Engineer: One lysine stands out on this target: it sits on a helix in the middle of the site, and several heavy-chain loops gather around it. The target is transcription factor Pcc1 from Methanotorris, though the sequence may be one domain of it.
Target: MKVRFKMNIPSKEEICESLKVDNTSEGIIIKVNCKQNNMEVYIETHSIGSLKNALDDLFVNYSMGESIVKIARD
Starting antibody, heavy and light variable domains: VH: QVQLQQSGAELVRPGTSVKVSCKASGYDFTIKLMQWIKQRPGQGLEWIGVILPFDNSPDYNANFKGKATLTADKSSSIVYMQLSSLTSDDSAVYFCARAGDGDLGGLVYWGQGTTLTVSS VL: DVVMTQTPLSLPVSLGDQASISCSSSQSLLDSKGDNQLHWYLQKPGQSPKLLIYKASNRASGVPDRFSGSGSGTYFTLKISRVEAEDLGVYFCSQDNTVPPTFGGGTKLEIK

Backbone model:
């Protein structure tokens, strides 16, 4: 049984491109595609723990990217 | 600190619907999975499903598809679970729960539980 | 679904005794990173479950060192070296290595 999450995140192109991945490893699929100031995220995994870890990692890196871009503008 | 506060006990009639809430505080509600667990009196625990509040992305145990509907309201930091077509088998305590941060496994944060009694 | 089987169903003890609870799974709970996705909870009457042990052997924050977990793959054990009154209640093992997550039927730790 698999868990599938699809989401769209409004994102500056710079941040999305720094996070862009297409990764299939050990029963986990993570795809991040960048389209017109949107980050499309697809995650497929067999466990809640793997999904949690993938999402936590993505959102930590996204938050870091947002902070770096903000500092560069100031 | 992380807190999950659930709505109060419900006494309802068969064939109706009920909506149980779980209000989260102390963390970024939108980016953490919220899980729901059923416990019938004197029985074990059943996983109902999970939701990512970021964009209302739920997934369900096959046993609860059509029975449970999970939604999230980002503005209030509340996850809702609606149970439909209620029968006596739906009488139980329902918990919302969240995993810990980092490498922690298991469900670290639990709501206090919501008792549902379906009575004819 | 992964079947989780706990023994015993009831465990009467005297305070100060050692207690041992077993949990087996119908599939290996060892994930690709080498972690056993097996967790132990204690539920006291009228309360929510509380995480005691995660990933087979790691104590959750604030859990006394008299609790220890061991095992790998399909067989796991929770031990309490000296039972105290606050330890009484129902213990559950749980797996979340495979969706849906599943729970053991519980072991009631109670006074003789």
């Amino acid at each position: 049984m698999k868990v599938r999450f699809k989401m769209n995140i409004p994102s500056k192109e710079e941040i999305c491109e720094s996070l862009k991945v297409d990764n299939t490893s050990e029963g986990i699929i993570i795809k991040v595609n960048c389209k017109q100031n949107n980050m499309e995220v697809y995650i497929e995994t067999h466990s809640i723990g793997s999904l949690k870890n993938a999402l936590d990692d993505l959102f930590v890196n996204y938050s870091m990217g947002e902070s770096i871009v903000k500092i560069a503008r100031d | 600190q992380v807190q999950l506060q659930q709505s109060g006990a419900e006494l309802v009639r068969p064939g109706t619907s009920v909506k149980v809430s779980c209000k989260a505080s102390g963390y970024d509600f939108t980016i953490k999975l919220m899980q729901w667990i059923k416990q019938r009196p004197g029985q074990g625990l059943e996983w109902i499903g999970v939701i990512l509040p970021f964009d209302n992305s739920p997934d369900y145990n096959a046993n609860f598809k059509g029975k449970a509907t999970l939604t999230a309201d980002k503005s209030s930091s509340i996850v809702y679970m609606q149970l439909s077509s209620l029968t006596s088998d739906d009488s139980a305590v329902y918990f919302c729960a969240r995993a810990g941060d980092g490498d922690l496994g298991g469900l670290v944060y639990w709501g206090q539980g919501t008792t549902l009694t379906v009575s004819s | 679904d992964v079947v989780m089987t706990q023994t015993p169903l009831s465990l009467p003890v005297s305070l100060g005794d050692q207690a041992s609870i077993s949990c087996s799974s119908s599939q290996s709970l060892l994930d690709s990173k080498g972690d056993n996705q097996l967790h132990w909870y204690l539920q006291k009457p009228g309360q929510s479950p509380k995480l005691l042990i995660y990933k087979a052997s790691n104590r959750a924050s604030g859990v006394p060192d008299r609790f220890s977990g061991s095992g790998s793959g399909t067989y796991f054990t929770l031990k309490i070296s000296r039972v105290e009154a606050e330890d009484l209640g129902v213990y559950f093992c749980s797996q979340d290595n495979t969706v849906p997550p599943t729970f053991g039927g519980g072991t009631k730790l109670e006074i003789k």
What holds the two together before any mutation?

Analyst: That lysine is K52. In the model, the backbones of heavy G100 and G102 hydrogen-bond to it, while heavy L33 and A99 lie alongside. Around it is a largely nonpolar surface: F5, I48, L55 and F59 meet heavy L33, V50, L52 and F54. Heavy K32 forms a salt bridge with target D56. On the light chain, V99 covers M1, V3 and I48, and S32 hydrogen-bonds to E26. Residues are numbered sequentially along each chain. Everything here is computed: a structure prediction model supplies the poses, and its interface score, not a lab assay, decides whether a mutant counts as better or poorer.

Engineer: Start beside that lysine, in CDR-H1, with heavy L33W. What does the leucine do, and what happens with tryptophan?

Analyst: Heavy L33 touches F5, L51, K52 and L55 of the target. The tryptophan mutant is a much poorer predicted binder, so the parent sequence is unchanged. The model cannot place it reliably, which leaves no new contacts to read. Tryptophan is far larger than leucine, and probably too bulky for this spot.

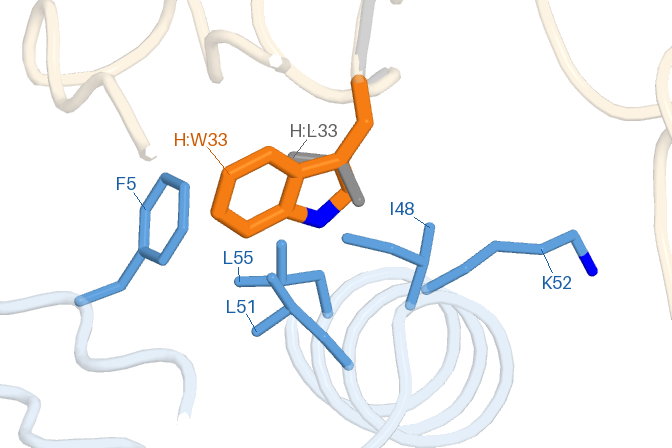
Heavy L33W laid onto the earlier pose, near target F5, I48, L51, K52 and L55; old side chain gray, new one orange, target residues blue. In every panel, a dashed line is a polar contact in that particular model; a bond that most other predictions lack is treated as absent in the text.

Engineer: Next, a double mutant, heavy D55A/light P101S. One residue is in CDR-H2, the other in CDR-L3.

Analyst: Heavy D55 rests on target M7, and light P101 on I48. Together the mutations are predicted to improve binding, and the double mutant becomes the parent sequence. Heavy A55 still meets M7, while light S101 has only a slight contact with I48. Elsewhere, heavy L52 now reaches F59, and the side chain of heavy D59 hydrogen-bonds to the backbone of R4. Removing a charge beside nonpolar M7 may help, but nothing separates the two mutations.

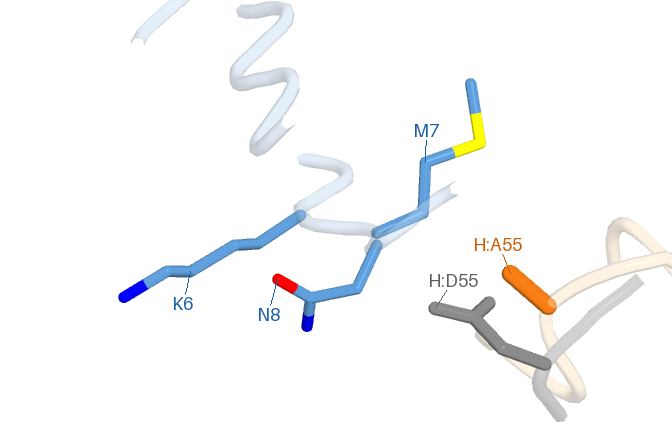
Heavy D55A, with target K6, M7 and N8.

Engineer: Heavy D59 has just come up. What about heavy D59E/heavy L104I, which lengthens that acid and reshapes a CDR-H3 side chain?

Analyst: Heavy D59 contacts V3 and F5 as well as bonding to the R4 backbone; heavy L104 has a slight contact with K52. The predictions show no real change, so the parent sequence stays. Heavy E59 keeps V3 and F5 but loses the hydrogen bond to R4, whereas heavy I104 gains one from its own backbone to K52. The loss and the gain may offset each other, though the pair cannot show that.

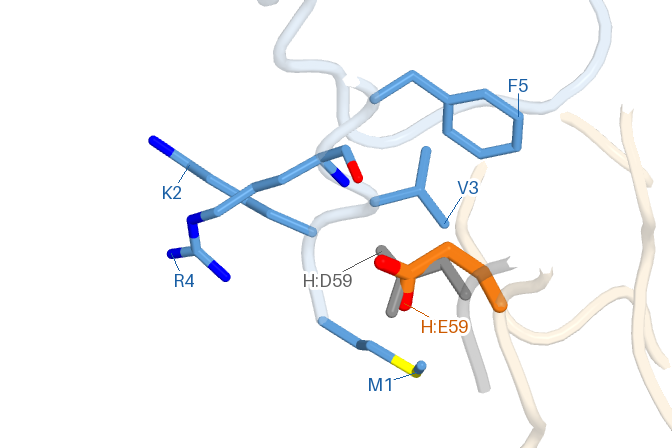
Heavy D59E, with target M1, K2, V3, R4 and F5.

Engineer: Then heavy I31R/heavy S57T, in CDR-H1 and CDR-H2.

Analyst: Heavy I31 lies against F59, and heavy S57 against F5. This mutant is a better predicted binder and becomes the parent sequence. Heavy R31 stays on F59 and adds a hydrogen bond to S63; heavy T57 keeps F5. Arginine's length may let it reach both target residues, but whether that accounts for the gain, or threonine contributes, is not resolved here.

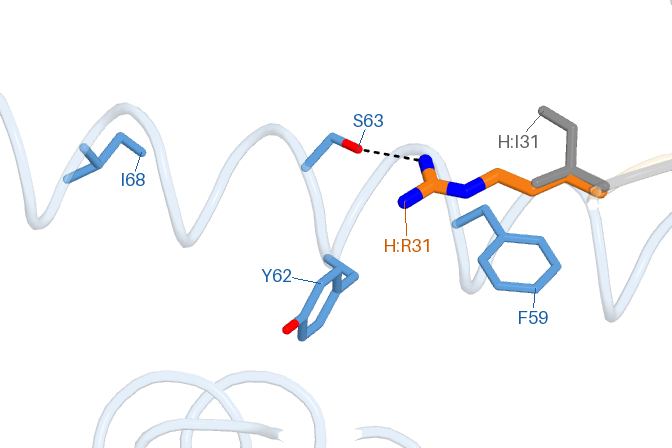
Heavy I31R, with target F59, Y62, S63 and I68.

Engineer: On the light chain, light P100Y puts an aromatic ring in CDR-L3. What is the proline touching?

Analyst: Target M1. With tyrosine there, a large loss is predicted, and the parent sequence is kept. No dependable pose emerges, so the new contacts are unknown. Tyrosine is much larger than proline, and its size is a likely problem, as may be the loss of proline's rigidity in the loop.

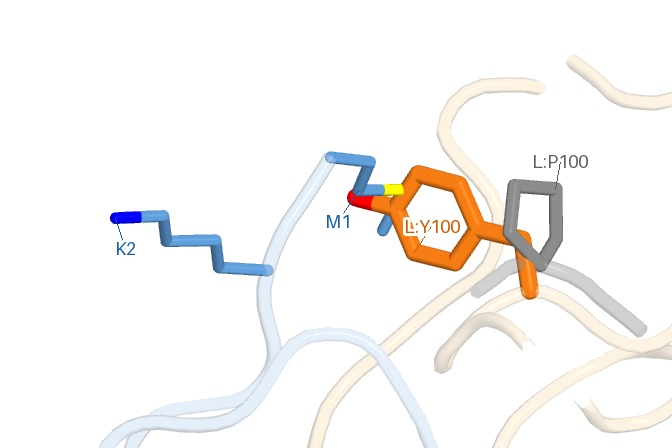
Light P100Y laid onto the earlier pose, with target M1 and K2.

Engineer: Back to heavy position 33, this time with a smaller, more polar residue: heavy L33T/light N97L.

Analyst: Heavy L33 still touches F5, L51, K52 and L55, and light N97 lightly contacts H46 and S47. The double mutant is predicted to impair binding severely, so the parent sequence remains. Again the model settles on no trustworthy arrangement. Threonine offers less nonpolar surface than leucine to F5, L51 and L55, which is a plausible cause, but light N97L could share the blame.

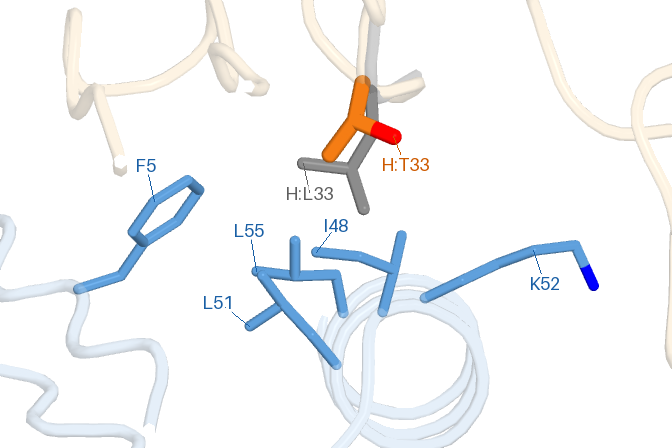
Heavy L33T laid onto the earlier pose, with target F5, I48, L51, K52 and L55.

Engineer: And light T98S, which only trims a methyl group in CDR-L3?

Analyst: Light T98 sits at the edge of the contact, brushing H46 and S47. The mutant is level with the parent sequence, which stays in place. Light S98 makes the same slight contacts, so the methyl group seems to matter little.

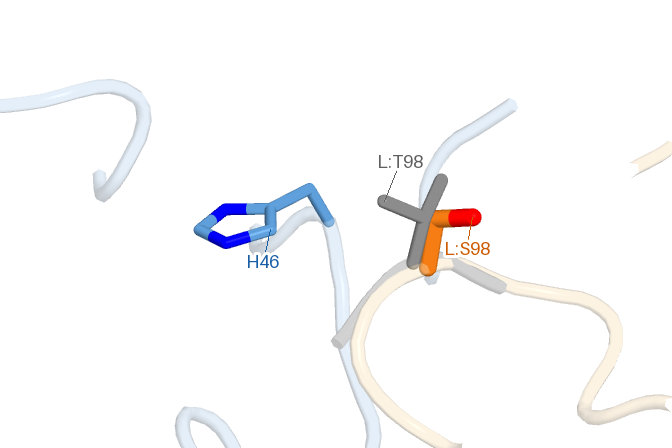
Light T98S, with target H46.

Engineer: Heavy R31G/heavy Q35W strips one CDR-H1 side chain and enlarges another.

Analyst: Heavy R31 lies on F59 and hydrogen-bonds to S63, while heavy Q35 has a slight contact with I48. The predicted loss is large, and the parent sequence carries on. Neither new residue can be placed with confidence. Glycine has no side chain to cover F59, and tryptophan is much bulkier than glutamine. Either could do the damage; this mutant cannot say which.

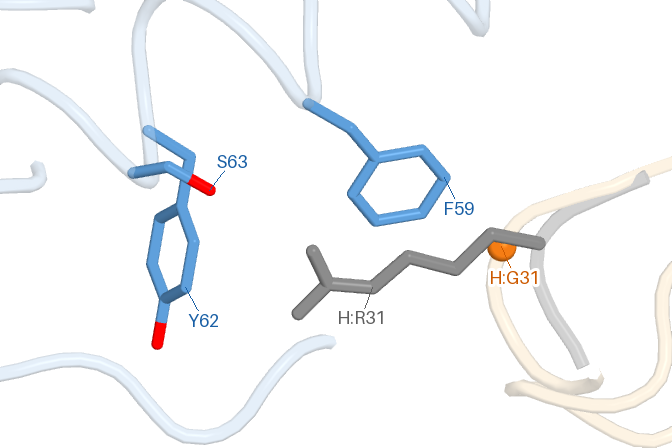
Heavy R31G, with target F59, Y62 and S63.

Engineer: Consider heavy P58E/light D96S, which adds a negative charge in CDR-H2 and removes one in CDR-L3.

Analyst: Both old residues make light contacts: heavy P58 with F5, light D96 with S47 and I48. The result is a much poorer predicted binder, and the parent sequence holds. With no reliable pose, there are no new contacts to compare. A charged glutamate next to aromatic F5 is a reasonable suspect, but the light-chain mutation is not ruled out.

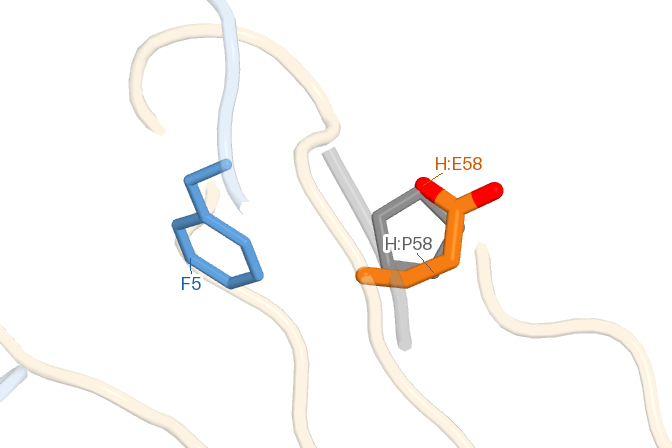
Heavy P58E laid onto the earlier pose, with target F5.

Engineer: Light position 98 again, now as light T98V: similar in size, but without the hydroxyl.

Analyst: The threonine still only brushes H46 and S47. Valine leaves predicted binding essentially where it was, so the parent sequence does not change. The slight contacts are the same too. With serine also neutral, neither the hydroxyl nor the methyl appears important here.

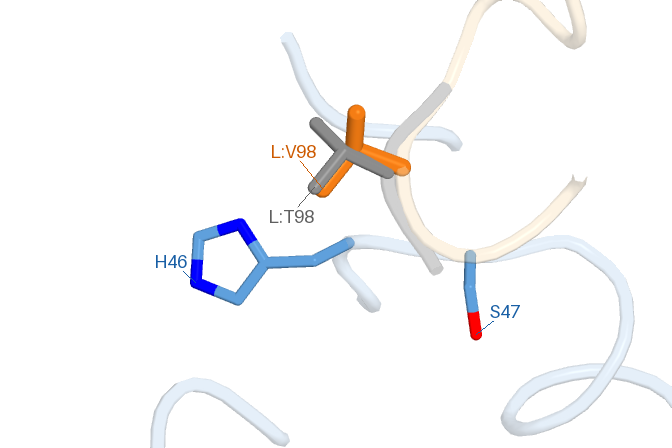
Light T98V, with target H46 and S47.

Engineer: Return to the central lysine. Heavy A99L enlarges a small CDR-H3 residue.

Analyst: Heavy A99 lies against K52. The leucine mutant is predicted to improve binding, and it becomes the parent sequence. Heavy L99 keeps K52 and adds I48. A larger nonpolar side chain beside isoleucine probably buries more greasy surface, and since this mutation is made alone, the predicted gain belongs to it.

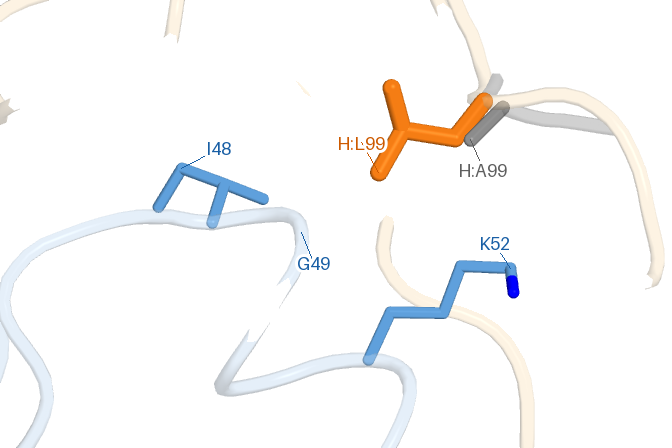
Heavy A99L, with target I48, G49 and K52.

Engineer: Light N97Q lengthens a polar side chain by one carbon. Does that register?

Analyst: Light N97 has slight contacts with H46 and S47. The glutamine mutant comes out on a par with the parent sequence, which is retained. Light Q97 makes the same light contacts, so the extra length appears to bring nothing, good or bad.

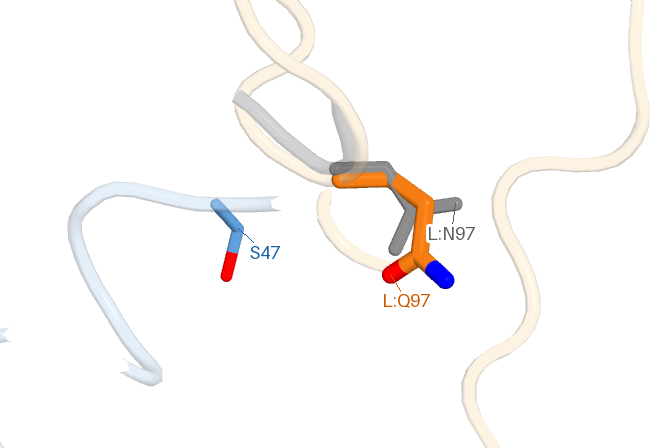
Light N97Q, with target S47.

Engineer: Heavy R31M keeps a long side chain but drops the charge.

Analyst: Heavy R31 covers F59 and hydrogen-bonds to S63. No meaningful difference is predicted, and the parent sequence stands. Heavy M31 remains on F59 without the bond to S63. That suggests the hydrogen bond adds little, and that a long side chain over F59 is enough.

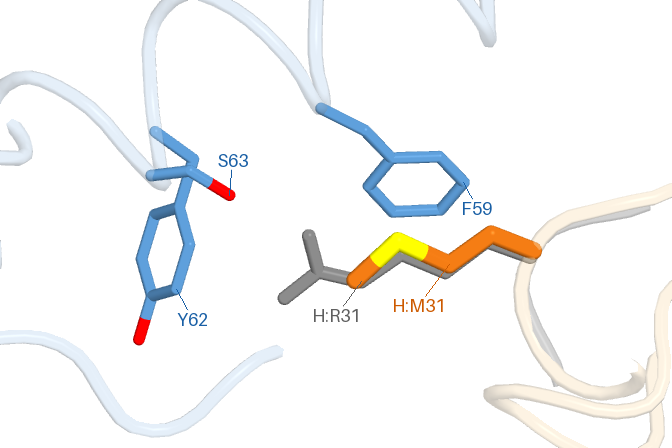
Heavy R31M, with target F59, Y62 and S63.

Engineer: Over in CDR-H2, heavy F54L exchanges an aromatic ring for a smaller aliphatic side chain.

Analyst: Heavy F54 sits on I9 and F59. The mutant is a better predicted binder and takes over as the parent sequence. Heavy L54 meets the same two residues, so the contacts do not explain the gain. A more compact nonpolar side chain may simply fit better than the ring.

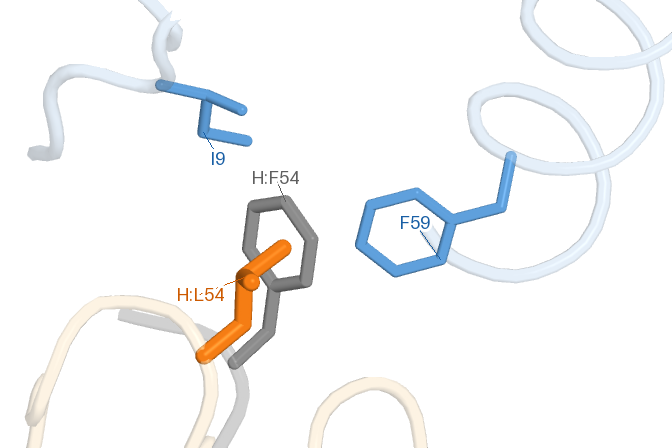
Heavy F54L, with target I9 and F59.

Engineer: Position 31 once more: heavy R31K, which keeps the positive charge.

Analyst: The arginine has the same partners as before, F59 and S63. Lysine gives neither a predicted gain nor a loss, so the parent sequence keeps its arginine. Heavy K31 still lies on F59 but does not bond to S63. Since uncharged methionine is also neutral, the charge does not seem decisive.

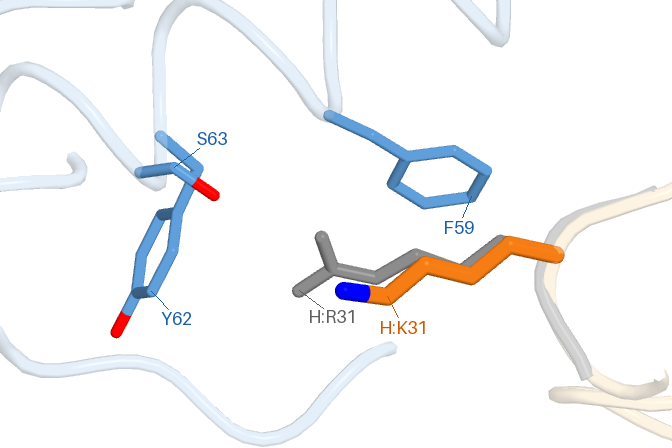
Heavy R31K, with target F59, Y62 and S63.

Engineer: And heavy L54M, another nonpolar residue at position 54?

Analyst: Heavy L54 rests on I9 and F59. Methionine makes a poorer predicted binder, and the parent sequence keeps leucine. The contacts are unchanged, so they do not account for the loss. Methionine's longer, more flexible side chain may suit the spot less well than compact leucine.

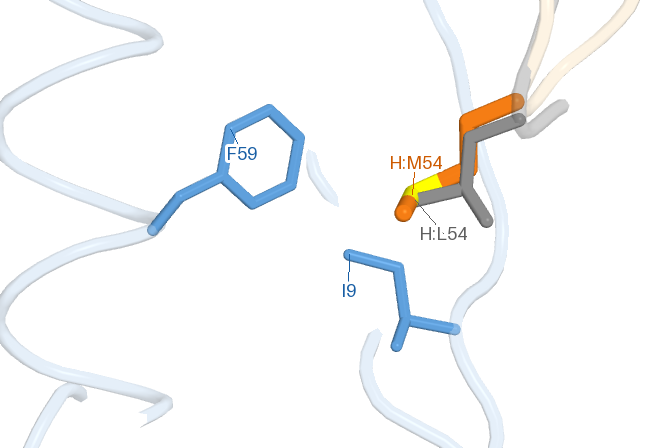
Heavy L54M, with target I9 and F59.

Engineer: Now heavy L52P/heavy G102D, one mutation in CDR-H2 and one in CDR-H3.

Analyst: Heavy L52 touches F5, M7 and L55, and the backbone of heavy G102 hydrogen-bonds to K52. A large predicted loss follows, and the parent sequence survives. The model offers no convincing pose for the pair. Proline is smaller and more rigid than leucine, and aspartate brings a side chain and a charge where glycine has neither. Either change could be responsible.

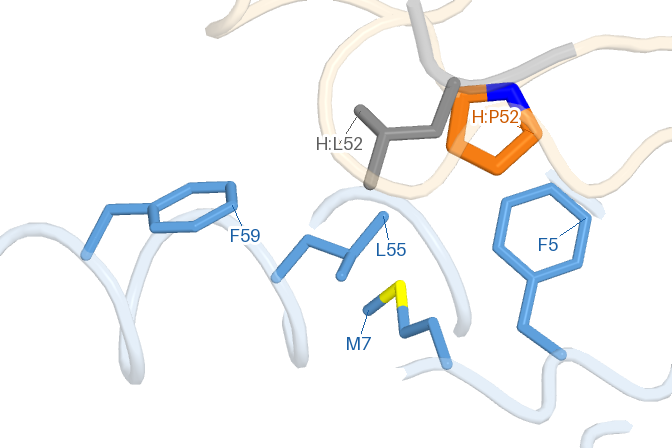
Heavy L52P laid onto the earlier pose, with target F5, M7, L55 and F59.

Engineer: Where does that leave the design?

Analyst: The best design carries heavy I31R, F54L, D55A, S57T and A99L, plus light P101S. It is a much better predicted binder than the starting antibody, with a confidently modelled interface.
Best design, heavy and light variable domains: VH: QVQLQQSGAELVRPGTSVKVSCKASGYDFTRKLMQWIKQRPGQGLEWIGVILPLANTPDYNANFKGKATLTADKSSSIVYMQLSSLTSDDSAVYFCARLGDGDLGGLVYWGQGTTLTVSS VL: DVVMTQTPLSLPVSLGDQASISCSSSQSLLDSKGDNQLHWYLQKPGQSPKLLIYKASNRASGVPDRFSGSGSGTYFTLKISRVEAEDLGVYFCSQDNTVPSTFGGGTKLEIK

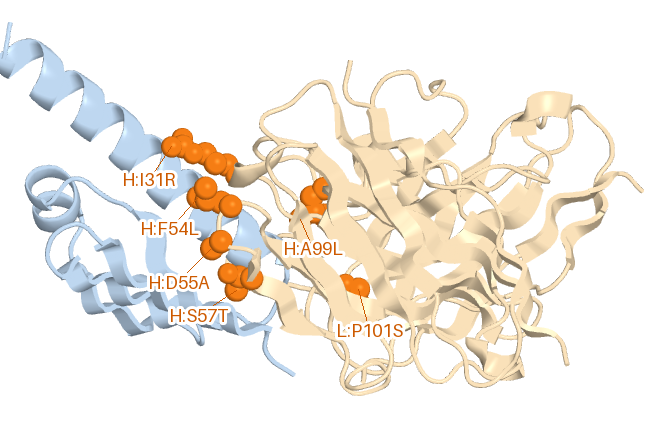
The whole final complex, target pale blue and binder pale orange, with the side chains that differ from the start as orange spheres.

Engineer: So what does this target want from a binder?

Analyst: Mostly, the predictions favor well-fitted nonpolar side chains on the heavy chain. Position 33 faces F5, L51, K52 and L55 and favors leucine: tryptophan is much poorer, and threonine fails in a pair that leaves its own share uncertain. Position 99 favors leucine over alanine, against I48 and K52. Position 54, on I9 and F59, favors leucine over both phenylalanine and methionine.

Position 31 is more forgiving. Arginine, lysine and methionine are equivalent over F59, so length seems to matter more than charge or the bond to S63. Glycine is a risk, though it is tested only alongside heavy Q35W.

Engineer: And the polar contacts and the light chain?

Analyst: The model keeps the heavy K32 salt bridge to D56, the heavy G102 backbone bond to K52 and the light S32 bond to E26. The first and last are never tested, and G102 changes only together with L52, so keeping all three is prudent rather than proven. At heavy 59, aspartate and glutamate look interchangeable, with the caveat that L104I accompanies the swap.

On the light chain, V99 carries most of the contact, touching M1, K2, H46, S47 and I48, and its backbone pairs with that of H46. Its neighbor P100 is best left as proline, since tyrosine is much poorer. Position 98 tolerates serine or valine, and position 97 tolerates glutamine, so neither promises much.

What to avoid, then, is oversized aromatics at heavy 33 and light 100. More tentatively, avoid a negative charge near F5 at heavy 58, and proline at heavy 52. Alanine at heavy 55, threonine at heavy 57 and serine at light 101 belong to improved pairs, so their separate worth remains open.